# Single-residue changes in a nanobody against methyltransferase like 23

Target, methyltransferase like 23 from Euteleostomi (possibly one domain): MYVWPCAVVLAQYLWFHRRCLPGKAILEIGAGVSLPGIVAAKCGAEVILSDSSELPHCLEICRKSCQMNDLPQVRVVGLTWGHVSQDLLALPSQDIILASDVFFEPEDFEDILTTVYFLMQKNPKAQLWSTYQVRRLTLCL

Starting nanobody (VHH): QVQLQESGGGLVQAGGSLRLSCAASGSSISRAAMGWYRQAPGKQREFVAISTRKSDGYAGSVKGRFTISRDNAKNTVYLQMNSLEPEDTAVYYCNVLSLGGNYWGQGTQVTVSA

This is the structural model for those sequences.
Amino acid sequence: MYVWPCAVVLAQYLWFHRRCLPGKAILEIGAGVSLPGIVAAKCGAEVILSDSSELPHCLEICRKSCQMNDLPQVRVVGLTWGHVSQDLLALPSQDIILASDVFFEPEDFEDILTTVYFLMQKNPKAQLWSTYQVRRLTLCL
Amino acid sequence: QVQLQESGGGLVQAGGSLRLSCAASGSSISRAAMGWYRQAPGKQREFVAISTRKSDGYAGSVKGRFTISRDNAKNTVYLQMNSLEPEDTAVYYCNVLSLGGNYWGQGTQVTVSA
Repeated sequence: MYVWPCAVVLAQYLWFHRRCLPGKAILEIGAGVSLPGIVAAKCGAEVILSDSSELPHCLEICRKSCQMNDLPQVRVVGLTWGHVSQDLLALPSQDIILASDVFFEPEDFEDILTTVYFLMQKNPKAQLWSTYQVRRLTLCL
Repeated sequence: QVQLQESGGGLVQAGGSLRLSCAASGSSISRAAMGWYRQAPGKQREFVAISTRKSDGYAGSVKGRFTISRDNAKNTVYLQMNSLEPEDTAVYYCNVLSLGGNYWGQGTQVTVSA
């Protein structure tokens, strides 16, 4: 499994701020290998990991990563961007939303925005912690 | 810039129906997330219903009674409210969320009498 540099940067940021994390409710969207969320959970946060409900392989990778890191209590939920599912509506309020390199395909941006906005409506103090890799140079090659 | 105009509010007896409309101007809403929120006196604004490119969603308290729909040709979103209860009394706000911005209407009062 490949870990993107943006995930490493976000995980390092979480570790640097680890004293603030105990007891925080944190949701990672587009989790993939889930490095940022796993670091946050190791630091005492209440973490939920999510990826597309239409990608069961990706969700299983999230679950496997939690098992390998001795975090069996971490919930993994399917949340497809732009889809307002019962699972999305039922999520508890989140203090931090983690989004490592999710802004990859422009056609997804509106769906990502919708999902993030909806989650942040539940808690006016919610923060989005996001990393973004400029892929224009990569795509031009 | 999107401008939103709600209409269709009013006073209705419990068990009755109303249909709210929200007409958008200034930009097409075809790719936007469009929703309805409400605020009762002394309470925080709460989610009612949303229509996105991919799905519709409803708050549990209104599911089965309210239906959101949109007409992209008229640039309008609707909220059909059936089986109204006094607890549905609130100012109802239209919301449009797109890459161009997050826009709110001025609100329309819905009052449900016992």

The site combines a target loop, Thr80 to Val84, with helices carrying acidic Glu107, Glu110 and Asp111, followed by Thr114, Tyr117, Phe118 and Gln121. The binder's CDR2 meets the loop and target Asp111, while CDR1, CDR3 and the framework lie against the helical surface.

All structures and binding effects here are predictions from modelled interfaces, not measurements. Numbering is sequential along each chain and follows no antibody scheme. Each round changes one binder residue in the parent, the best design so far.

## Round 1: p.Arg53Tyr

Arg53 in CDR2 forms a salt bridge with target Asp111. With tyrosine, the modelled interface deteriorates. Tyr53 hydrogen-bonds to that aspartate and rests against it, while binder Lys54 loses its packing on target Gly82. The large ring may disturb its neighbor.

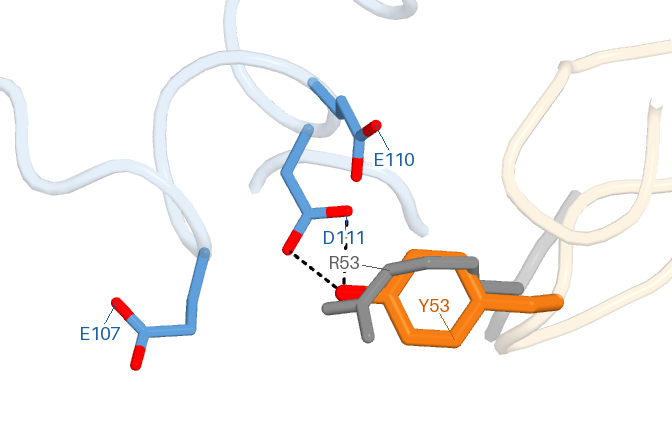
p.Arg53Tyr with target Glu107, Glu110 and Asp111, showing the old side chain in gray, the new in orange and target residues in blue. Dashes in these pictures mark polar contacts in a single prediction; the text counts only contacts that most of the models share.

## Round 2: p.Arg31His

Arg31 in CDR1 lies against target Glu110 and forms a salt bridge with it. The prediction is essentially unchanged, so the parent stays. His31 only grazes the glutamate, suggesting that this salt bridge contributes little.

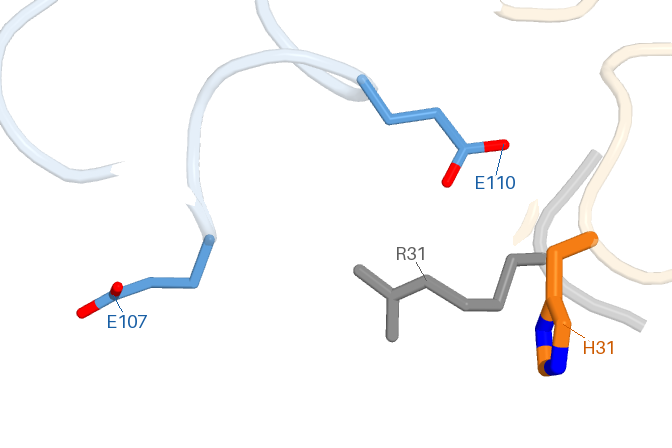
p.Arg31His with target Glu107 and Glu110.

## Round 3: p.Thr52Pro

Thr52 in CDR2 hydrogen-bonds to the backbone of target Gly82. Proline brings a large predicted loss, and the binder cannot be placed reliably. Lacking both a hydroxyl and a backbone NH, proline probably removes the bond and may distort CDR2.

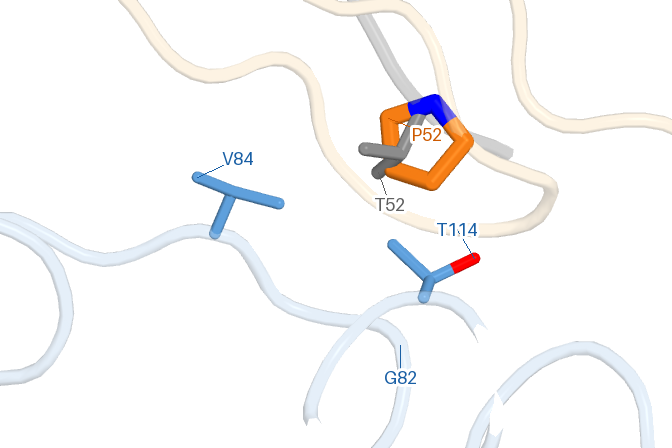
p.Thr52Pro with target Gly82, Val84 and Thr114.

## Round 4: p.Lys54Asn

Lys54 hydrogen-bonds to the backbone of target Trp81, packs against target Gly82 and Asp111, and forms a salt bridge with the latter. Predicted affinity decreases. Asn54 contacts target His83 and hydrogen-bonds to target Asp111, and binder Arg53 gains a bond to the backbone of target Glu107. These apparently cannot replace lysine's reach and charge.

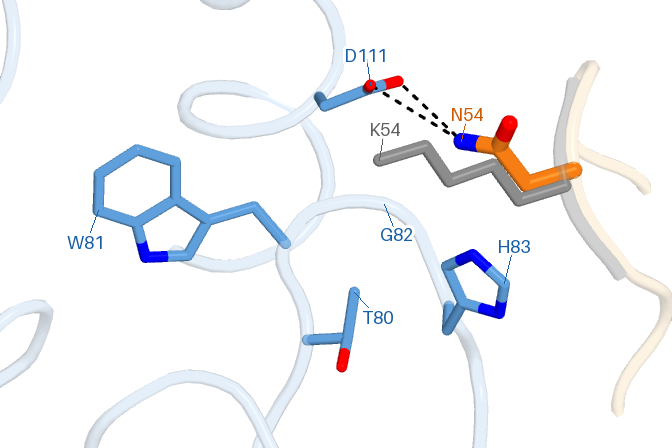
p.Lys54Asn with target Thr80, Trp81, Gly82, His83 and Asp111.

## Round 5: p.Tyr58Phe

Tyr58 in CDR2 just brushes target Leu89. The variant comes out level in the prediction and is not kept. The Phe58 backbone hydrogen-bonds to target Gln86, binder Ile50 gains contact with target Phe118, and binder Ala33 loses contact with target Thr114. The hydroxyl seems dispensable.

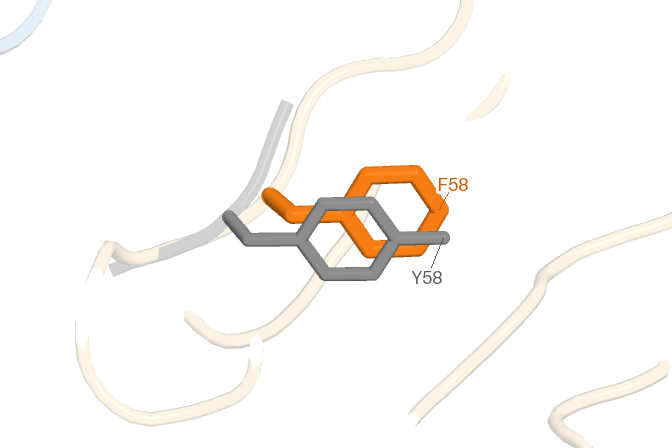
p.Tyr58Phe, with no target residue close enough to draw.

## Round 6: p.Ala33Leu

Ala33 in CDR1 sits against target Thr114. With leucine, the modelled interaction gets weaker. Leu33 reaches target Thr114 and Tyr117, and binder Arg53 gains a salt bridge to target Glu110. However, binder Ser55, Leu99 and Asn102 lose packing against target His83, Phe109 and Tyr117, respectively. The added bulk may prop the surfaces apart.

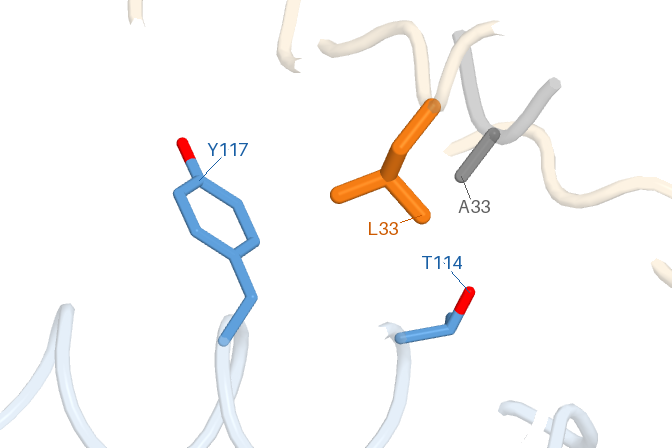
p.Ala33Leu with target Thr114 and Tyr117.

## Round 7: p.Gly57Ser

Gly57 in CDR2 makes marginal contact with target Val84. Predicted affinity holds about steady, and the parent stays. Ser57 nestles against that valine and hydrogen-bonds to its backbone. Losses elsewhere, including binder Asn102 packing against target Tyr117, may offset the added contacts.

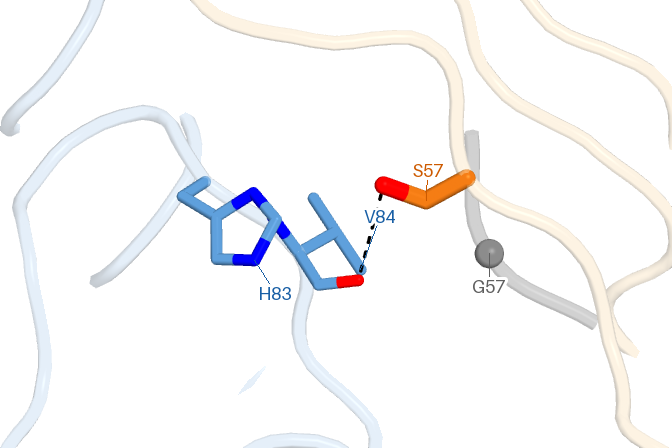
p.Gly57Ser with target His83 and Val84.

## Round 8: p.Ala33Gln

Glutamine replaces Ala33, whose methyl group touches target Thr114. This design comes out behind in the prediction. Gln33 keeps that contact and adds a hydrogen bond, but binder Arg31 and Asn102 lose packing against target Glu110 and Tyr117, respectively. As with leucine, size is the likely problem.

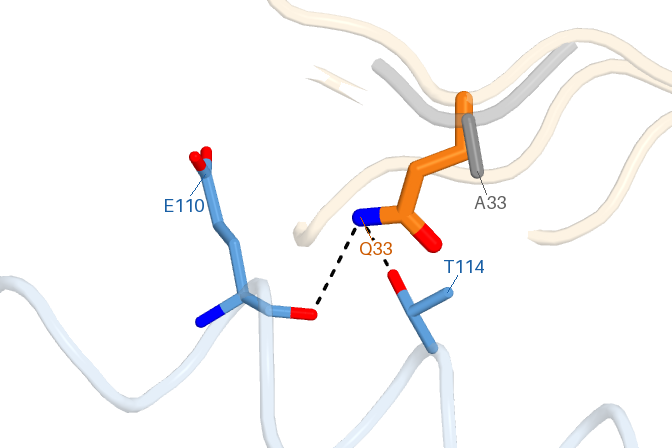
p.Ala33Gln with target Glu110 and Thr114.

## Round 9: p.Ser55Val

Ser55 in CDR2 touches target His83 and hydrogen-bonds to the backbone of target Val84. The modelled interface deteriorates sharply, leaving no trustworthy binding geometry. Valine's branched, nonpolar side chain probably fits poorly where a small hydroxyl can meet the target backbone.

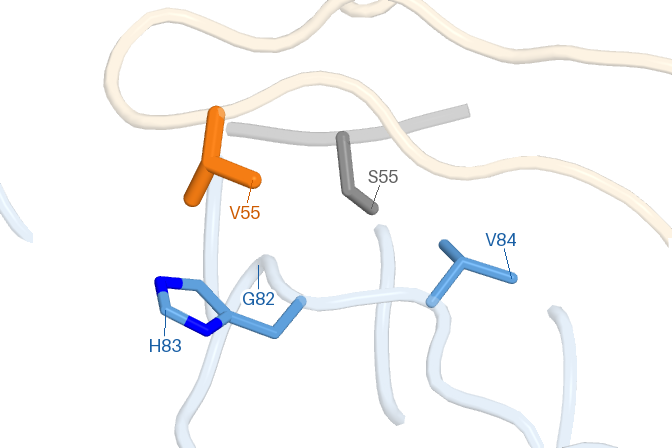
p.Ser55Val with target Gly82, His83 and Val84.

## Round 10: p.Asn102Pro

Asn102 in CDR3 rests on target Tyr117 and hydrogen-bonds to it. The result is a predicted gain, and this variant becomes the parent. Pro102 only skims target Gln121, binder Arg31 and Leu99 lose packing against target Glu110, and the same leucine leaves target Phe109. The contacts do not explain the gain; proline may stiffen CDR3 in a useful shape.

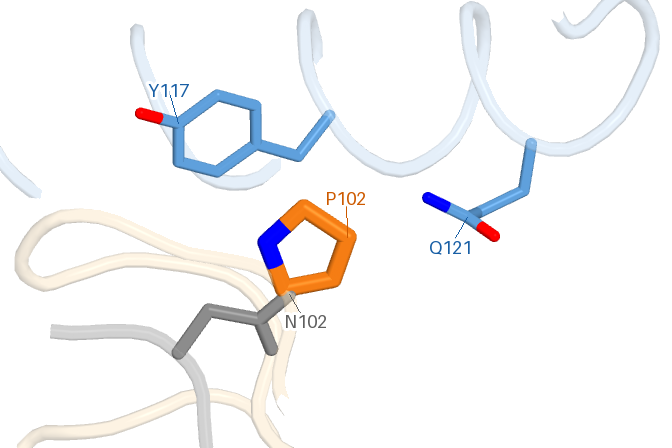
p.Asn102Pro with target Tyr117 and Gln121.

## Round 11: p.Ser28Asp

Ser28 in CDR1 has no lasting contact with the target. The modelled interaction is about as strong as before, and the change is dropped. Asp28 finds no consistent partner either, so its charge probably lies too far away to matter.

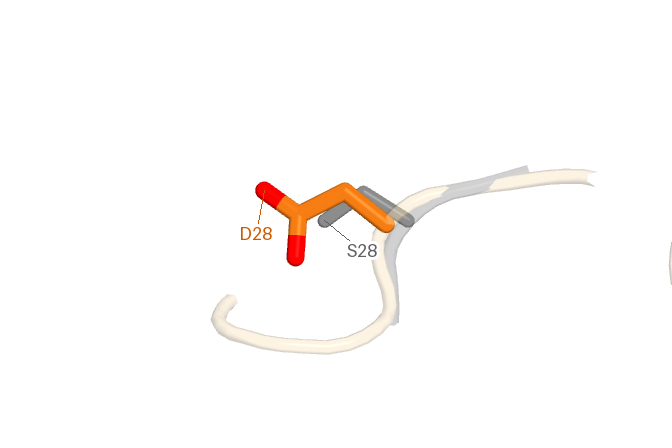
p.Ser28Asp, with no target residue near enough to show.

## Round 12: p.Ile50Arg

In the current parent, Ile50 of CDR2 packs against target Val84 and Phe118. Predicted affinity decreases steeply. No dependable pose emerges, plausibly because a long, charged side chain is costly to bury in this hydrophobic patch.

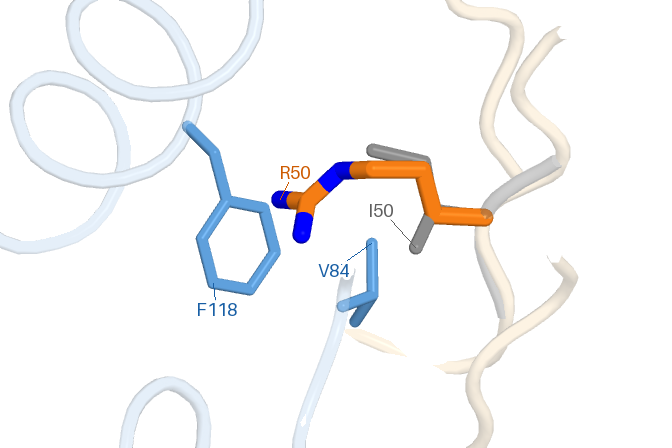
p.Ile50Arg laid onto the parent's pose, with target Val84 and Phe118.

## Round 13: p.Tyr58Ala

Alanine removes the ring of Tyr58, a residue that scarcely reaches target Leu89. The prediction hardly moves, and tyrosine stays. Ala58 keeps the same faint contact. Together with the phenylalanine result, this suggests that the side chain matters little to the interface.

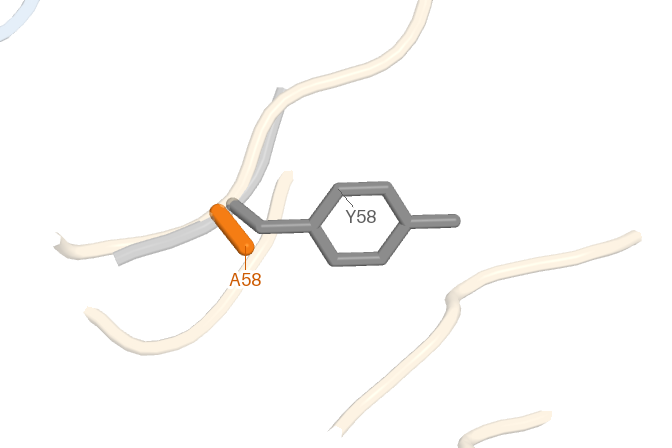
p.Tyr58Ala, with no target residue within drawing range.

## Round 14: p.Gly57Val

Valine replaces Gly57, which lightly touches target Val84. The modelled interaction gets much weaker, and the binder's placement becomes uncertain. Since serine is tolerated, valine's branching may crowd the site or strain the CDR2 backbone.

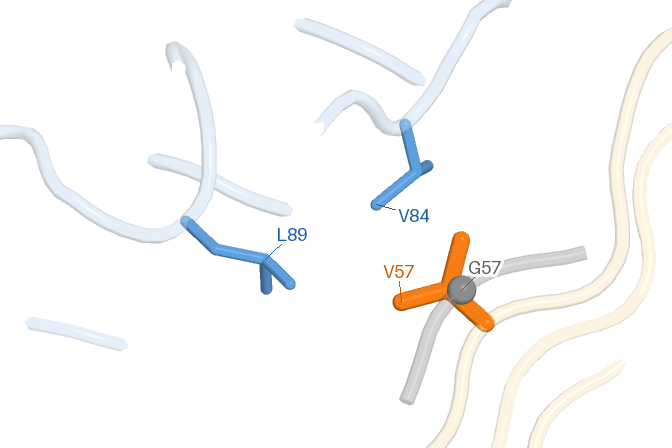
p.Gly57Val with target Val84 and Leu89.

## Round 15: p.Arg53His

Histidine replaces Arg53, a salt-bridge partner of target Asp111. There is no clear predicted gain or loss, so arginine stays. His53 touches and hydrogen-bonds to the aspartate, while binder Thr52 loses packing against target Thr114. The salt bridge thus appears replaceable, and tyrosine's larger ring may explain its different result.

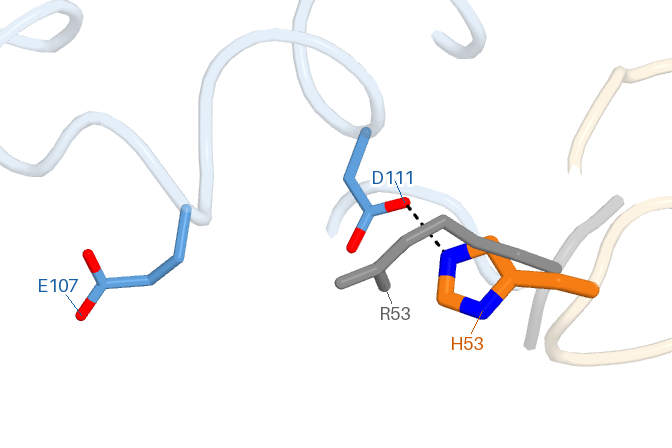
p.Arg53His with target Glu107 and Asp111.

## Round 16: p.Ile50Phe

Phenylalanine takes the place of Ile50 against target Val84 and Phe118. The variant comes out far behind in the prediction, without a reliable docked arrangement. Hydrophobicity alone seems insufficient, as a broad, rigid ring may not fit isoleucine's space.

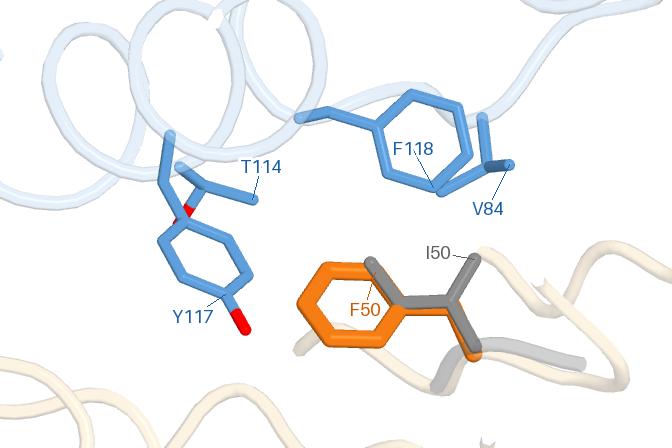
p.Ile50Phe with target Val84, Thr114, Tyr117 and Phe118.

## Round 17: p.Ala33Gly

Glycine removes the methyl group that Ala33 presents to target Thr114. The modelled interface improves, and the change joins p.Asn102Pro in the parent. The Gly33 backbone now hydrogen-bonds to that threonine. Binder Ser98 gains a hydrogen bond to target Glu110, as does the backbone of binder Gly101 to target Tyr117. Binder Thr52 shifts its packing from target Thr114 to Gly82, and binder Ser55 leaves target His83. Removing the side chain likely allows a closer approach to the helix.

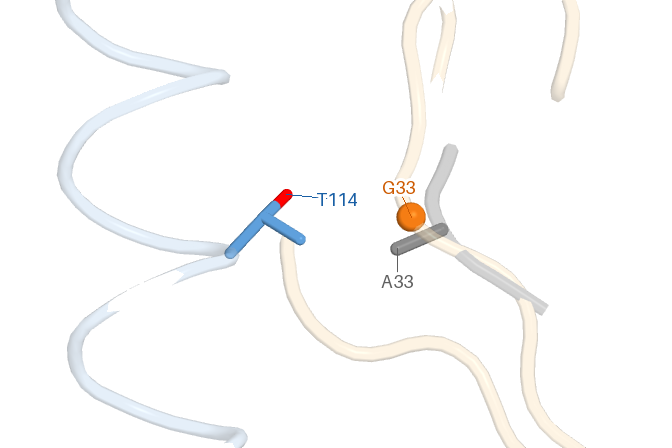
p.Ala33Gly with target Thr114.

## Round 18: p.Ile50Tyr

Ile50 still contacts target Val84 and Phe118 in the new parent. Tyrosine causes a large predicted loss and is not kept. Tyr50 touches the same residues, but binder Leu97 loses packing against target Phe118 and Gln121, and binder Ser98 loses its bond to target Glu110. New contacts from binder Arg31 and Tyr37 do not compensate. The ring may push CDR3 off the helix.

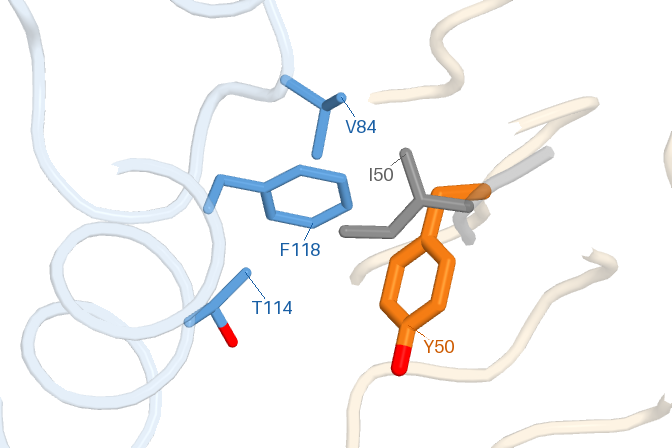
p.Ile50Tyr with target Val84, Thr114 and Phe118.

## Final design: p.Ala33Gly/p.Asn102Pro

Best sequence overall: QVQLQESGGGLVQAGGSLRLSCAASGSSISRAGMGWYRQAPGKQREFVAISTRKSDGYAGSVKGRFTISRDNAKNTVYLQMNSLEPEDTAVYYCNVLSLGGPYWGQGTQVTVSA

This design comes out far ahead of the start in the prediction, and its interface is modelled with confidence.

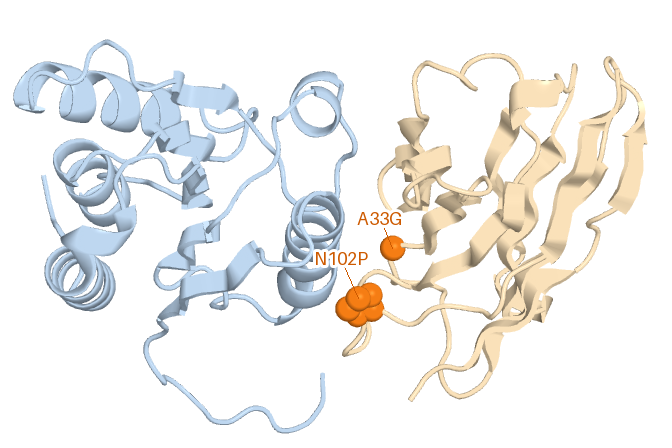
The whole final complex, with the target pale blue, the binder pale orange and the changes p.Ala33Gly/p.Asn102Pro as orange spheres.

## What this target wants from a binder

At the target loop, the predictions favor polar CDR2 residues that bond to backbone: binder Thr52 to target Gly82, binder Ser55 to target Val84, and binder Lys54 to target Trp81. That long, positive lysine also pairs with target Asp111, which binder position 53 can engage through arginine or histidine.

At the hydrophobic patch, they favor aliphatic binder Ile50 against target Val84 and Phe118. Binder Phe47 and Leu97 also cover that phenylalanine, and binder Tyr37 and Trp104 meet target Gln121, though these supporting positions are untested.

Along the helix, they favor glycine at binder position 33, facing target Thr114, and proline at binder position 102, which ends up against target Tyr117. Binder positions 28, 31 and 58 tolerate the changes tried.

The predictions disfavor bulk at binder position 33, arginine or aromatic rings at 50, proline at 52, tyrosine at 53, asparagine at 54, and valine at 55 or 57. They appear to reward a close fit more than extra contacts from larger side chains.